Our target is a dienelactone hydrolase family protein from the Enterobacter cloacae complex, possibly just one domain of it. The site is mostly loops, bordered by helices and strands.

Here is the target: MAELRFVNAEKLAAVGFCYGGHCVLELARSGAPLALTACFHGTLDTRIPAEKGNIMGKIAVLNGASDPFVTTEQIQAFAGEMASCGCDFQLTSYAGAVHSYTYPRADVPGKTYYDEAVSNHAFGVVFTLLKEALG

And here is our starting binder, a nanobody: QVQLVESGGGLVQAGGSLRLSCAASGFTFSRNYMHWYRQAPGKEREWVAAISVAGDRTHYADSVKGRFTISRDNAKNTVYLQMNSLKPEDTAVYYCNVKVFPRLFTPNIYWGQGTQVTVSS

Folding the sequences together gives this model.
Amino acid sequence: MAELRFVNAEKLAAVGFCYGGHCVLELARSGAPLALTACFHGTLDTRIPAEKGNIMGKIAVLNGASDPFVTTEQIQAFAGEMASCGCDFQLTSYAGAVHSYTYPRADVPGKTYYDEAVSNHAFGVVFTLLKEALG
Amino acid sequence: QVQLVESGGGLVQAGGSLRLSCAASGFTFSRNYMHWYRQAPGKEREWVAAISVAGDRTHYADSVKGRFTISRDNAKNTVYLQMNSLKPEDTAVYYCNVKVFPRLFTPNIYWGQGTQVTVSS
């Protein structure tokens, strides 16, 4: 007889883009048992900041520095929230990139615009984090 | 139906130790974070500790860090709180807590009945 065990079978990750990025952050804030939450060019504001203990996994935010939908105030509030929760987080801001920098058909300069080099780097970061979190 | 049943509370002198247990049923225990909260007389309920699904990450309130240890046994569906170097300020009803997600973004929040911990000087 054979016994099959999946190490980390209970570990989950959530990855989201644009509004989906905002949504996976809200899911993590609510206490969902995620080992990794990765947000690509999503907004960071919330009506209900995370309570202590709700976020045990890693949070990764990968946003364009020139994204008109993500303000400096949002970034500062987000970082303060993550620190007060004691959670493991990583916030990356890509100079020159805007909203939807991962979407090849985004073609509105200054607002929603594809950046292949930034997109490739951001996916590379998330792949590394997925390997670390899910093992 | 979700059930959380705490045990292990009692009266102990300052400097002493207690170990609380919370037996869980009615949900997939190994897929959920587990928490301990406490409520002292006349005070609001406060968070104490949390543990990840595999038990490999733990967080503590500053007031208990270094003295309390949360752990879990997924085979027994039980979460524990080892409380060392107890102080009179730790006197409270201690509650086990879980958020269960039957649908995304809408957790159901469950509490146990609580177990009394009294620390005398």

Numbering is sequential along each chain. Every structure and every effect on binding comes from computational prediction, not measurement.

We first check Pro107Lys, in CDR3, in silico, and it looks like an upgrade. Proline only grazes the target's Ser30, whereas lysine hydrogen-bonds to its backbone. Offering a donor, which proline lacks, plausibly explains the gain. We carry Lys107 forward.

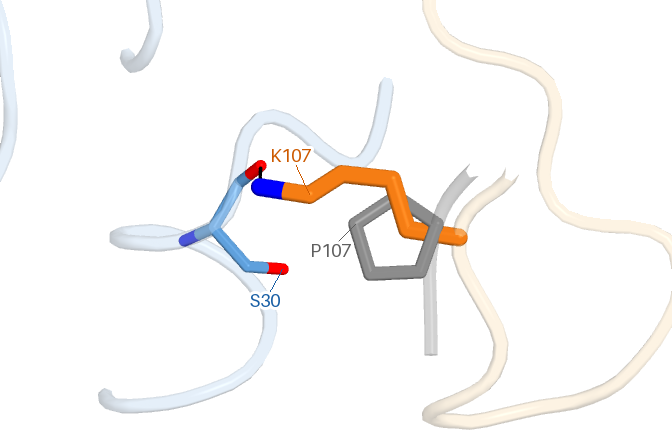
Pro107Lys beside target Ser30, with the old side chain gray, the new one orange and the target blue. These views use one predicted model apiece and draw its polar contacts as dashes; a bond that most other predictions lack is treated as absent in the text.

After Arg31Leu, in CDR1, the binder is predicted to bind far more loosely than the best design so far. Arginine only brushes the target's Ala9, Glu10 and Pro33, yet the variant cannot be placed reliably. Such light contacts don't explain the drop.

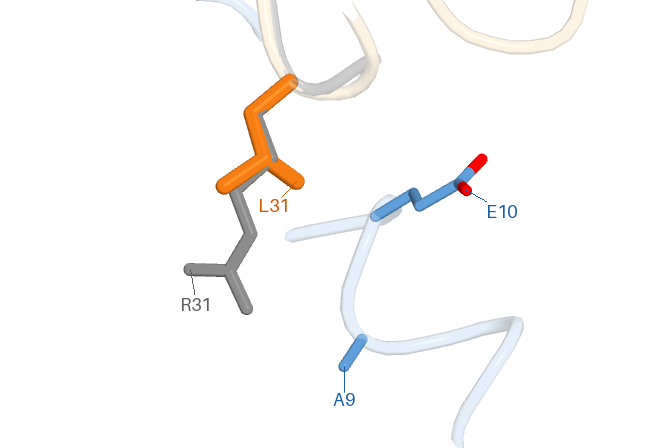
Arg31Leu overlaid on the earlier pose, near target Ala9 and Glu10.

Introduced into CDR2, Val53Thr has essentially no predicted effect on binding. Valine skims the target's Glu10 and Pro33; threonine, similarly shaped but polar, rests against Glu10 and hydrogen-bonds to its backbone. Meanwhile, binder Tyr33 loses its bond to the backbone of target Met56, perhaps cancelling the benefit. Valine stays.

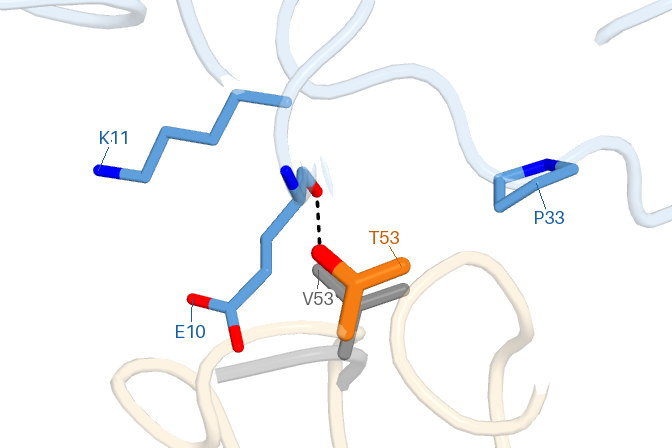
Val53Thr with target Glu10, Lys11 and Pro33.

Per the model, binding after Thr58Ile + Phe101Ile + Leu104Asn moves sharply downward, with no dependable pose. In CDR2, Thr58 hardly meets target Met56. In CDR3, Phe101 covers the target's Leu27 and Ser30 through Pro33, and Leu104 also leans on Leu27. Thinning that hydrophobic cover may be costly, but we cannot separate the substitutions.

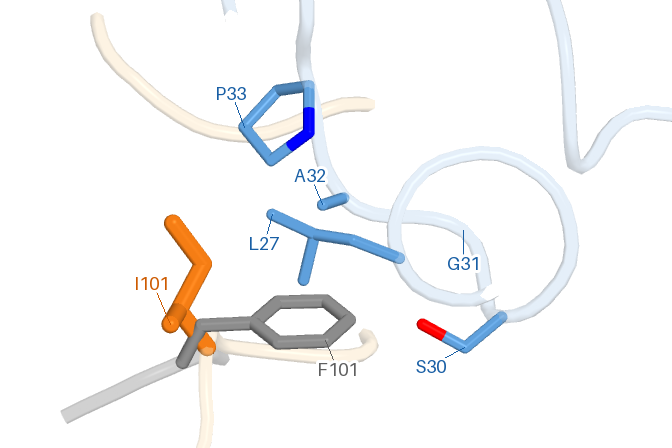
Phe101Ile overlaid on the earlier pose, with target Leu27 and Ser30 through Pro33.

With Ser52Val, in CDR2, predicted affinity falls. Either side chain sits against target Met56, but binder Tyr33 loses its hydrogen bonds to the target backbone at Met56 and Gly57, and binder Ala50 leaves target Gly53. Valine, branching close to the backbone, may nudge its neighbours aside.

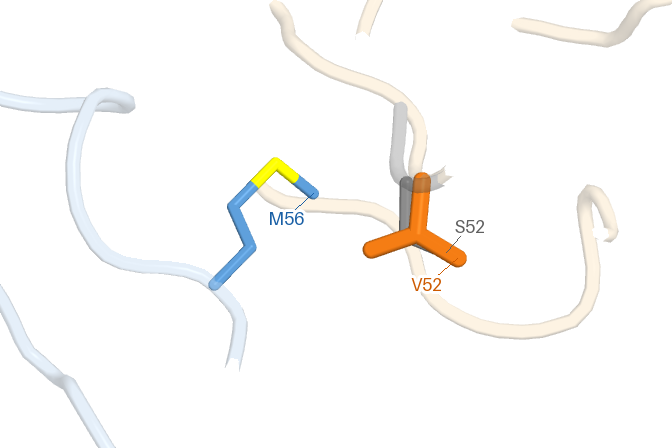
Ser52Val beside target Met56.

Checked in silico, Arg31Phe + Tyr33Phe + Thr58Ser looks like a large downgrade, and no convincing complex forms. Binder positions 31 and 58 start with only light contacts, but Tyr33, in CDR1, hydrogen-bonds to the target backbone at Leu34, Met56 and Gly57. Removing its hydroxyl may contribute, though this variant doesn't isolate that.

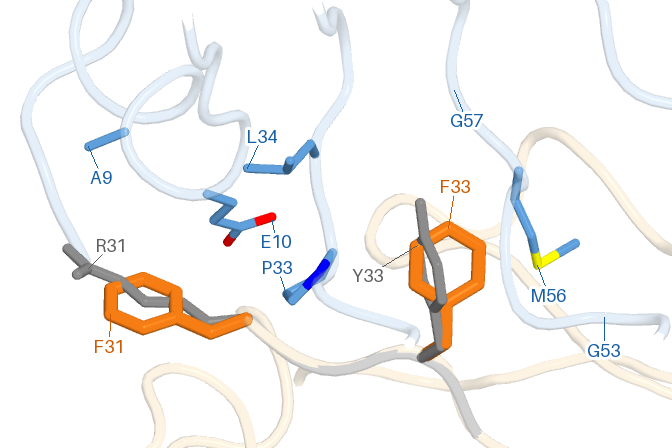
Tyr33Phe + Arg31Phe overlaid on the earlier pose, near target Glu10, Leu34, Met56 and Gly57.

After Phe101Met, the binder is expected to bind much more loosely, and its placement becomes uncertain. Methionine is still hydrophobic, so the target surface from Leu27 to Pro33 seems to prefer phenylalanine's flat, rigid ring to a flexible chain.

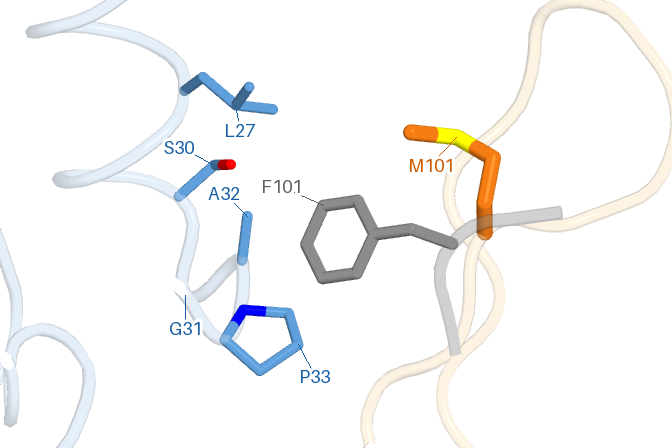
Phe101Met overlaid on the earlier pose, with target Leu27 and Ser30 through Pro33.

Introduced together, Arg31Leu + Tyr33Asn + Val53Pro leave predicted binding about the same. Leucine settles on target Ala9 and proline on target Pro33. Asparagine keeps contact with the target's Pro33 and Met56, trading tyrosine's backbone bonds for a bond to target Gly31. Binder Arg57 and Asn74 pick up target Gly57 and Glu10, respectively, while CDR3 loses packing against target Cys23 and Leu27. Gains and losses apparently balance, and we keep none of this. Notice that Arg31Leu, so damaging alone, is tolerated here.

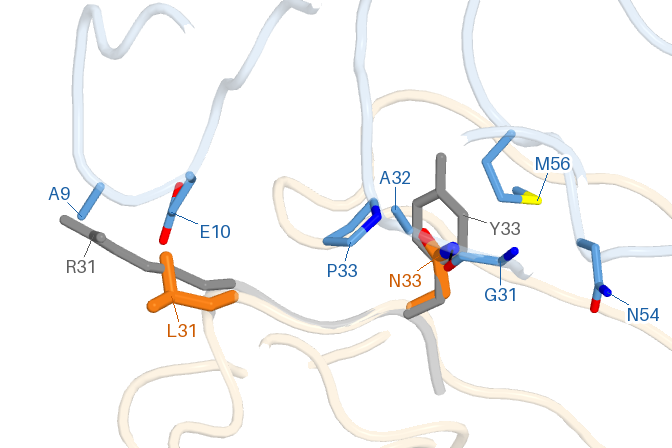
Tyr33Asn + Arg31Leu with target Ala9, Gly31, Pro33 and Met56.

Per the model, binding after Ala50Asn, in CDR2, moves steeply downward. Asparagine retains alanine's contacts with the target's Gly53 and Met56 and adds a hydrogen bond to the Gly53 backbone. But binder His35 comes off that glycine, and binder Tyr33 loses its Met56 bond. There is probably little room here.

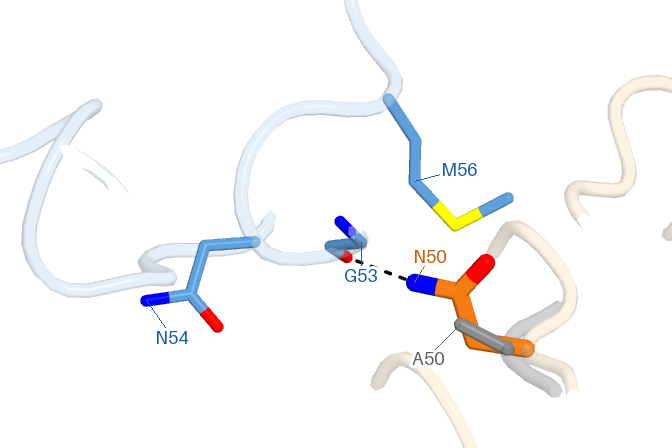
Ala50Asn with target Gly53, Asn54 and Met56.

With Ser30Asp, in the binder's CDR1, computed affinity falls a long way, and no reliable pose emerges. This serine has no persistent target contact to lose. Repulsion from the target's nearby Glu10 is possible, but remains a guess.

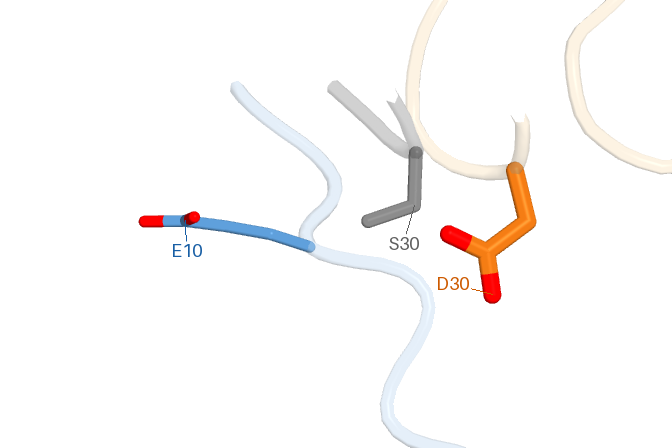
Binder Ser30Asp near target Glu10.

In silico, Ser30Glu + Tyr33Leu + Lys99Thr looks like a major downgrade. Glutamate finds no lasting partner. Leucine still meets the target's Pro33 and Met56 but cannot supply tyrosine's hydrogen bonds, and threonine, like the CDR3 lysine it replaces, hardly reaches the target. Binder Lys107 also loses its bond to target Ser30. Any of these could matter.

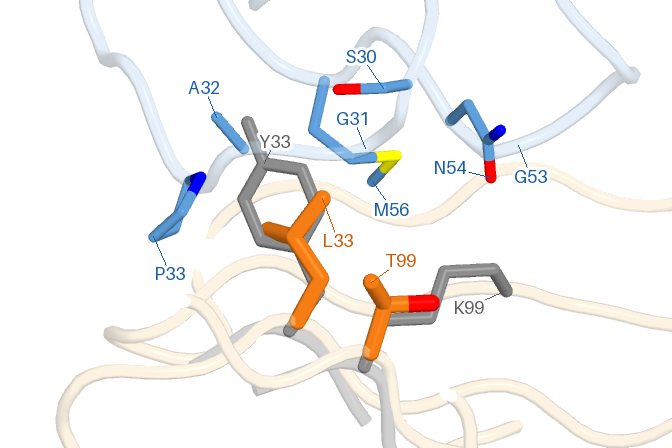
Tyr33Leu + Lys99Thr with target Ser30, Pro33, Asn54 and Met56.

After Tyr33Leu + Ser52Gly + Leu104Ile, the binder is predicted to hold far more loosely, with no trustworthy placement. This removes tyrosine's hydroxyl and the serine side chain against target Met56, and reshapes the residue on target Leu27. We cannot apportion the loss.

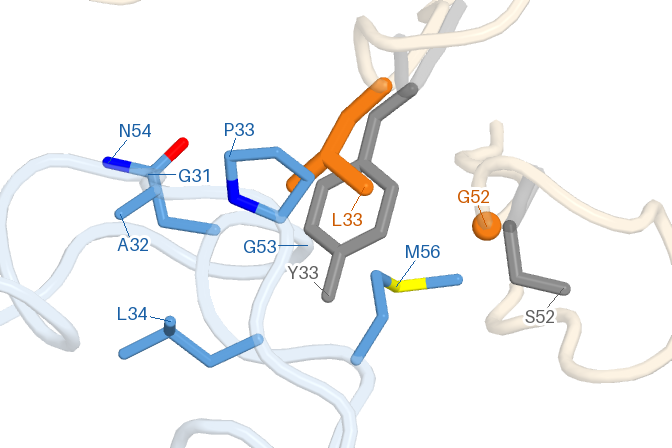
Tyr33Leu + Ser52Gly overlaid on the earlier pose, near target Pro33, Leu34 and Met56.

When introduced into this binder, Ser52Asn improves predicted binding. Asparagine lies against target Met56 just as serine does, and binder Tyr33 actually loses its bond to that residue's backbone, so the contacts don't account for the gain. This becomes the best design so far.

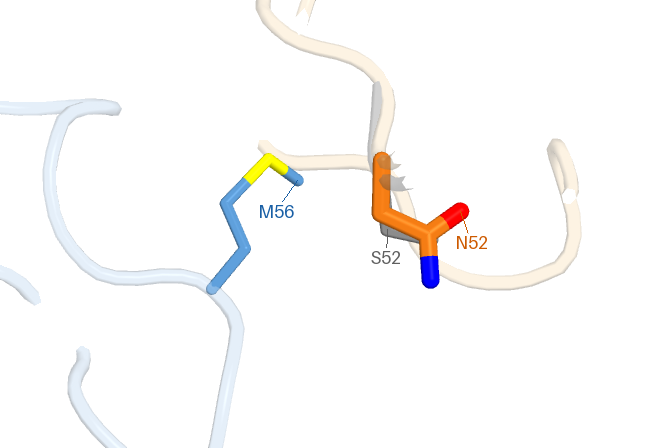
Ser52Asn beside target Met56.

Per the model, binding after Tyr33Asn + Asn52Ser + Val53Thr moves upward. Position 52 returns to serine, still on target Met56. Binder Asn33 gives up tyrosine's bond to target Leu34 but stays against Pro33 and Met56, while Thr53 bonds to the backbone of target Glu10. Elsewhere in CDR2, Asp56 gains a salt bridge with target Lys11, and Arg57 gains packing against target Met56 and Asp88. Perhaps a smaller residue at 33 lets CDR2 settle closer, but the credit belongs to the combination, which we carry forward.

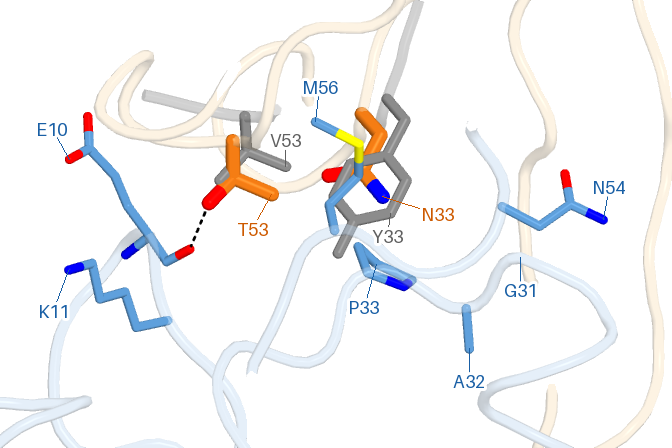
Tyr33Asn + Val53Thr with target Glu10, Lys11, Pro33 and Met56.

With Ser52Lys + Arg57Lys + Leu104Ile, expected affinity falls heavily, and the pose is unresolved. Beforehand, binder Ser52 touches target Met56, Arg57 forms a salt bridge with target Asp88, and Leu104 has shifted onto target Leu4. Crowding at 52 or lysine's shorter reach at 57 could hurt, but neither is tested alone.

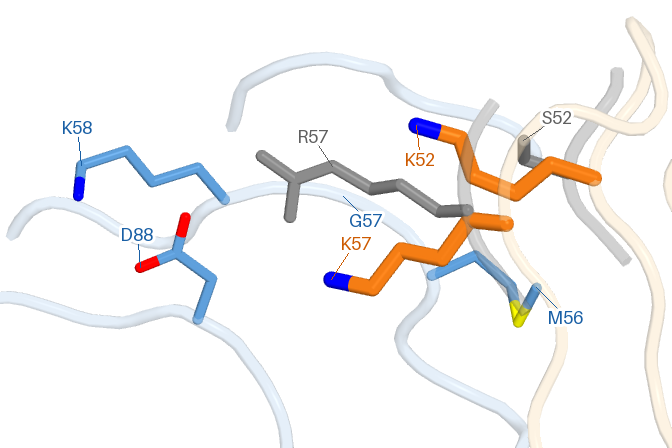
Arg57Lys + Ser52Lys with target Met56, Gly57, Lys58 and Asp88.

Checked in silico, Phe105Trp, in CDR3, looks like a wash. Either ring rests on the target's Cys23 and Leu27, so the extra bulk finds no new partner. We keep phenylalanine.

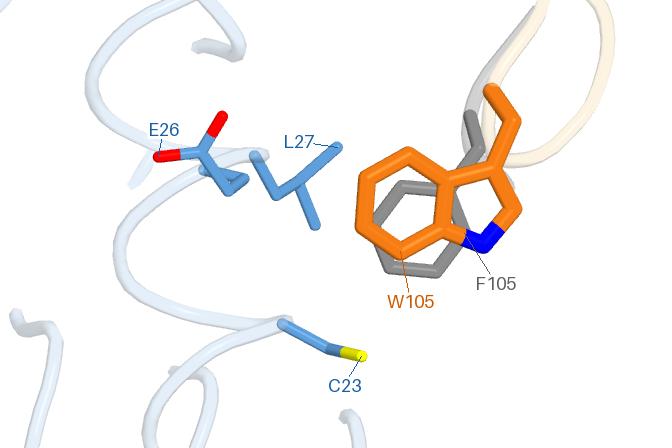
Phe105Trp with target Cys23, Glu26 and Leu27.

After Arg57Phe, the binder is predicted to bind more loosely. Phenylalanine preserves the packing against the target's Met56 and Gly57 but loses Asp88, salt bridge included. That suggests arginine's charge pairing contributes something packing cannot replace.

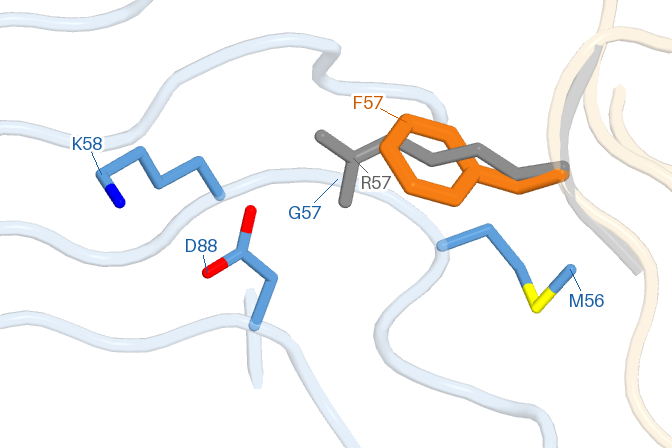
Arg57Phe with target Met56, Gly57, Lys58 and Asp88.

Introduced together, Asn33Tyr + Phe101Tyr + Leu104Ile severely impair modelled binding, leaving no credible pose. They restore bulk beside the target's Pro33 and Met56, add a hydroxyl to the ring on target Leu27, and alter the branching against target Leu4. Which matters most is unknown.

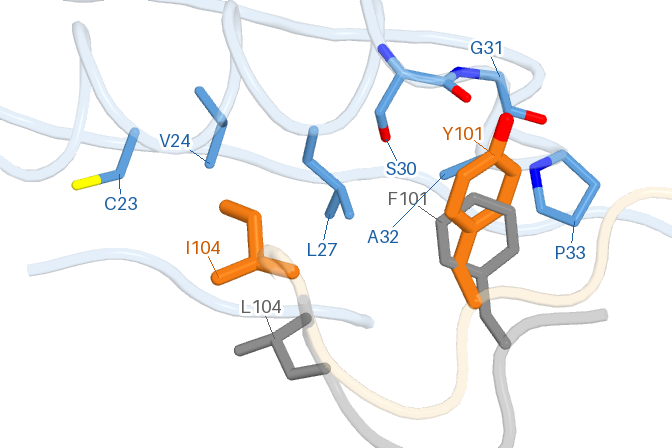
Phe101Tyr + Leu104Ile overlaid on the earlier pose, near target Cys23, Leu27 and Pro33.

The best design overall therefore carries Tyr33Asn + Val53Thr + Pro107Lys. It has a confidently modelled interface and is predicted to bind far better than our starting nanobody.

Here is its sequence: QVQLVESGGGLVQAGGSLRLSCAASGFTFSRNNMHWYRQAPGKEREWVAAISTAGDRTHYADSVKGRFTISRDNAKNTVYLQMNSLKPEDTAVYYCNVKVFPRLFTKNIYWGQGTQVTVSS

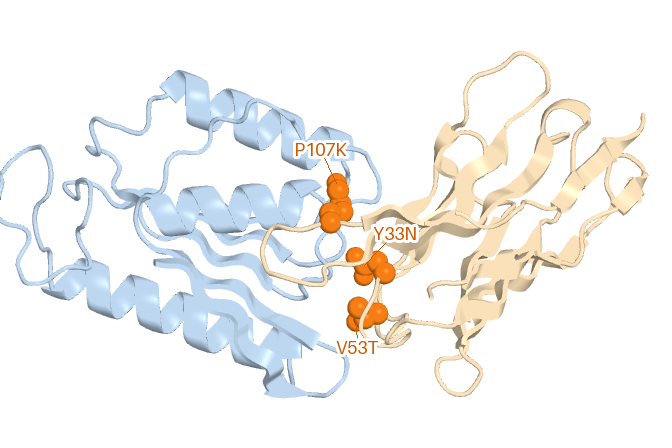
The final complex, target pale blue and binder pale orange, with the substituted side chains as orange spheres.

So what does this target want? The predictions favor hydrophobic cover from CDR3: phenylalanine at 101 over the target's Leu27 and Gly31 through Pro33, and an aromatic ring at 105 on its Cys23 and Leu27. Around target Gly53 and Met56, where binder His35, Trp47 and His59 also sit, they favor a small alanine at 50 and serine or asparagine at 52.

They also favor well-placed polar partners: lysine at 107 for the backbone of target Ser30, arginine at 57 for target Asp88, and, in combination, asparagine at 33 with threonine at 53, which come with a salt bridge from binder Asp56 to target Lys11.

They argue against replacing binder Phe101, enlarging position 50, or using valine at 52, an acid at 30, or leucine at 31 on its own. And a new hydrogen bond brings no assured gain in predicted binding when neighbouring contacts give way.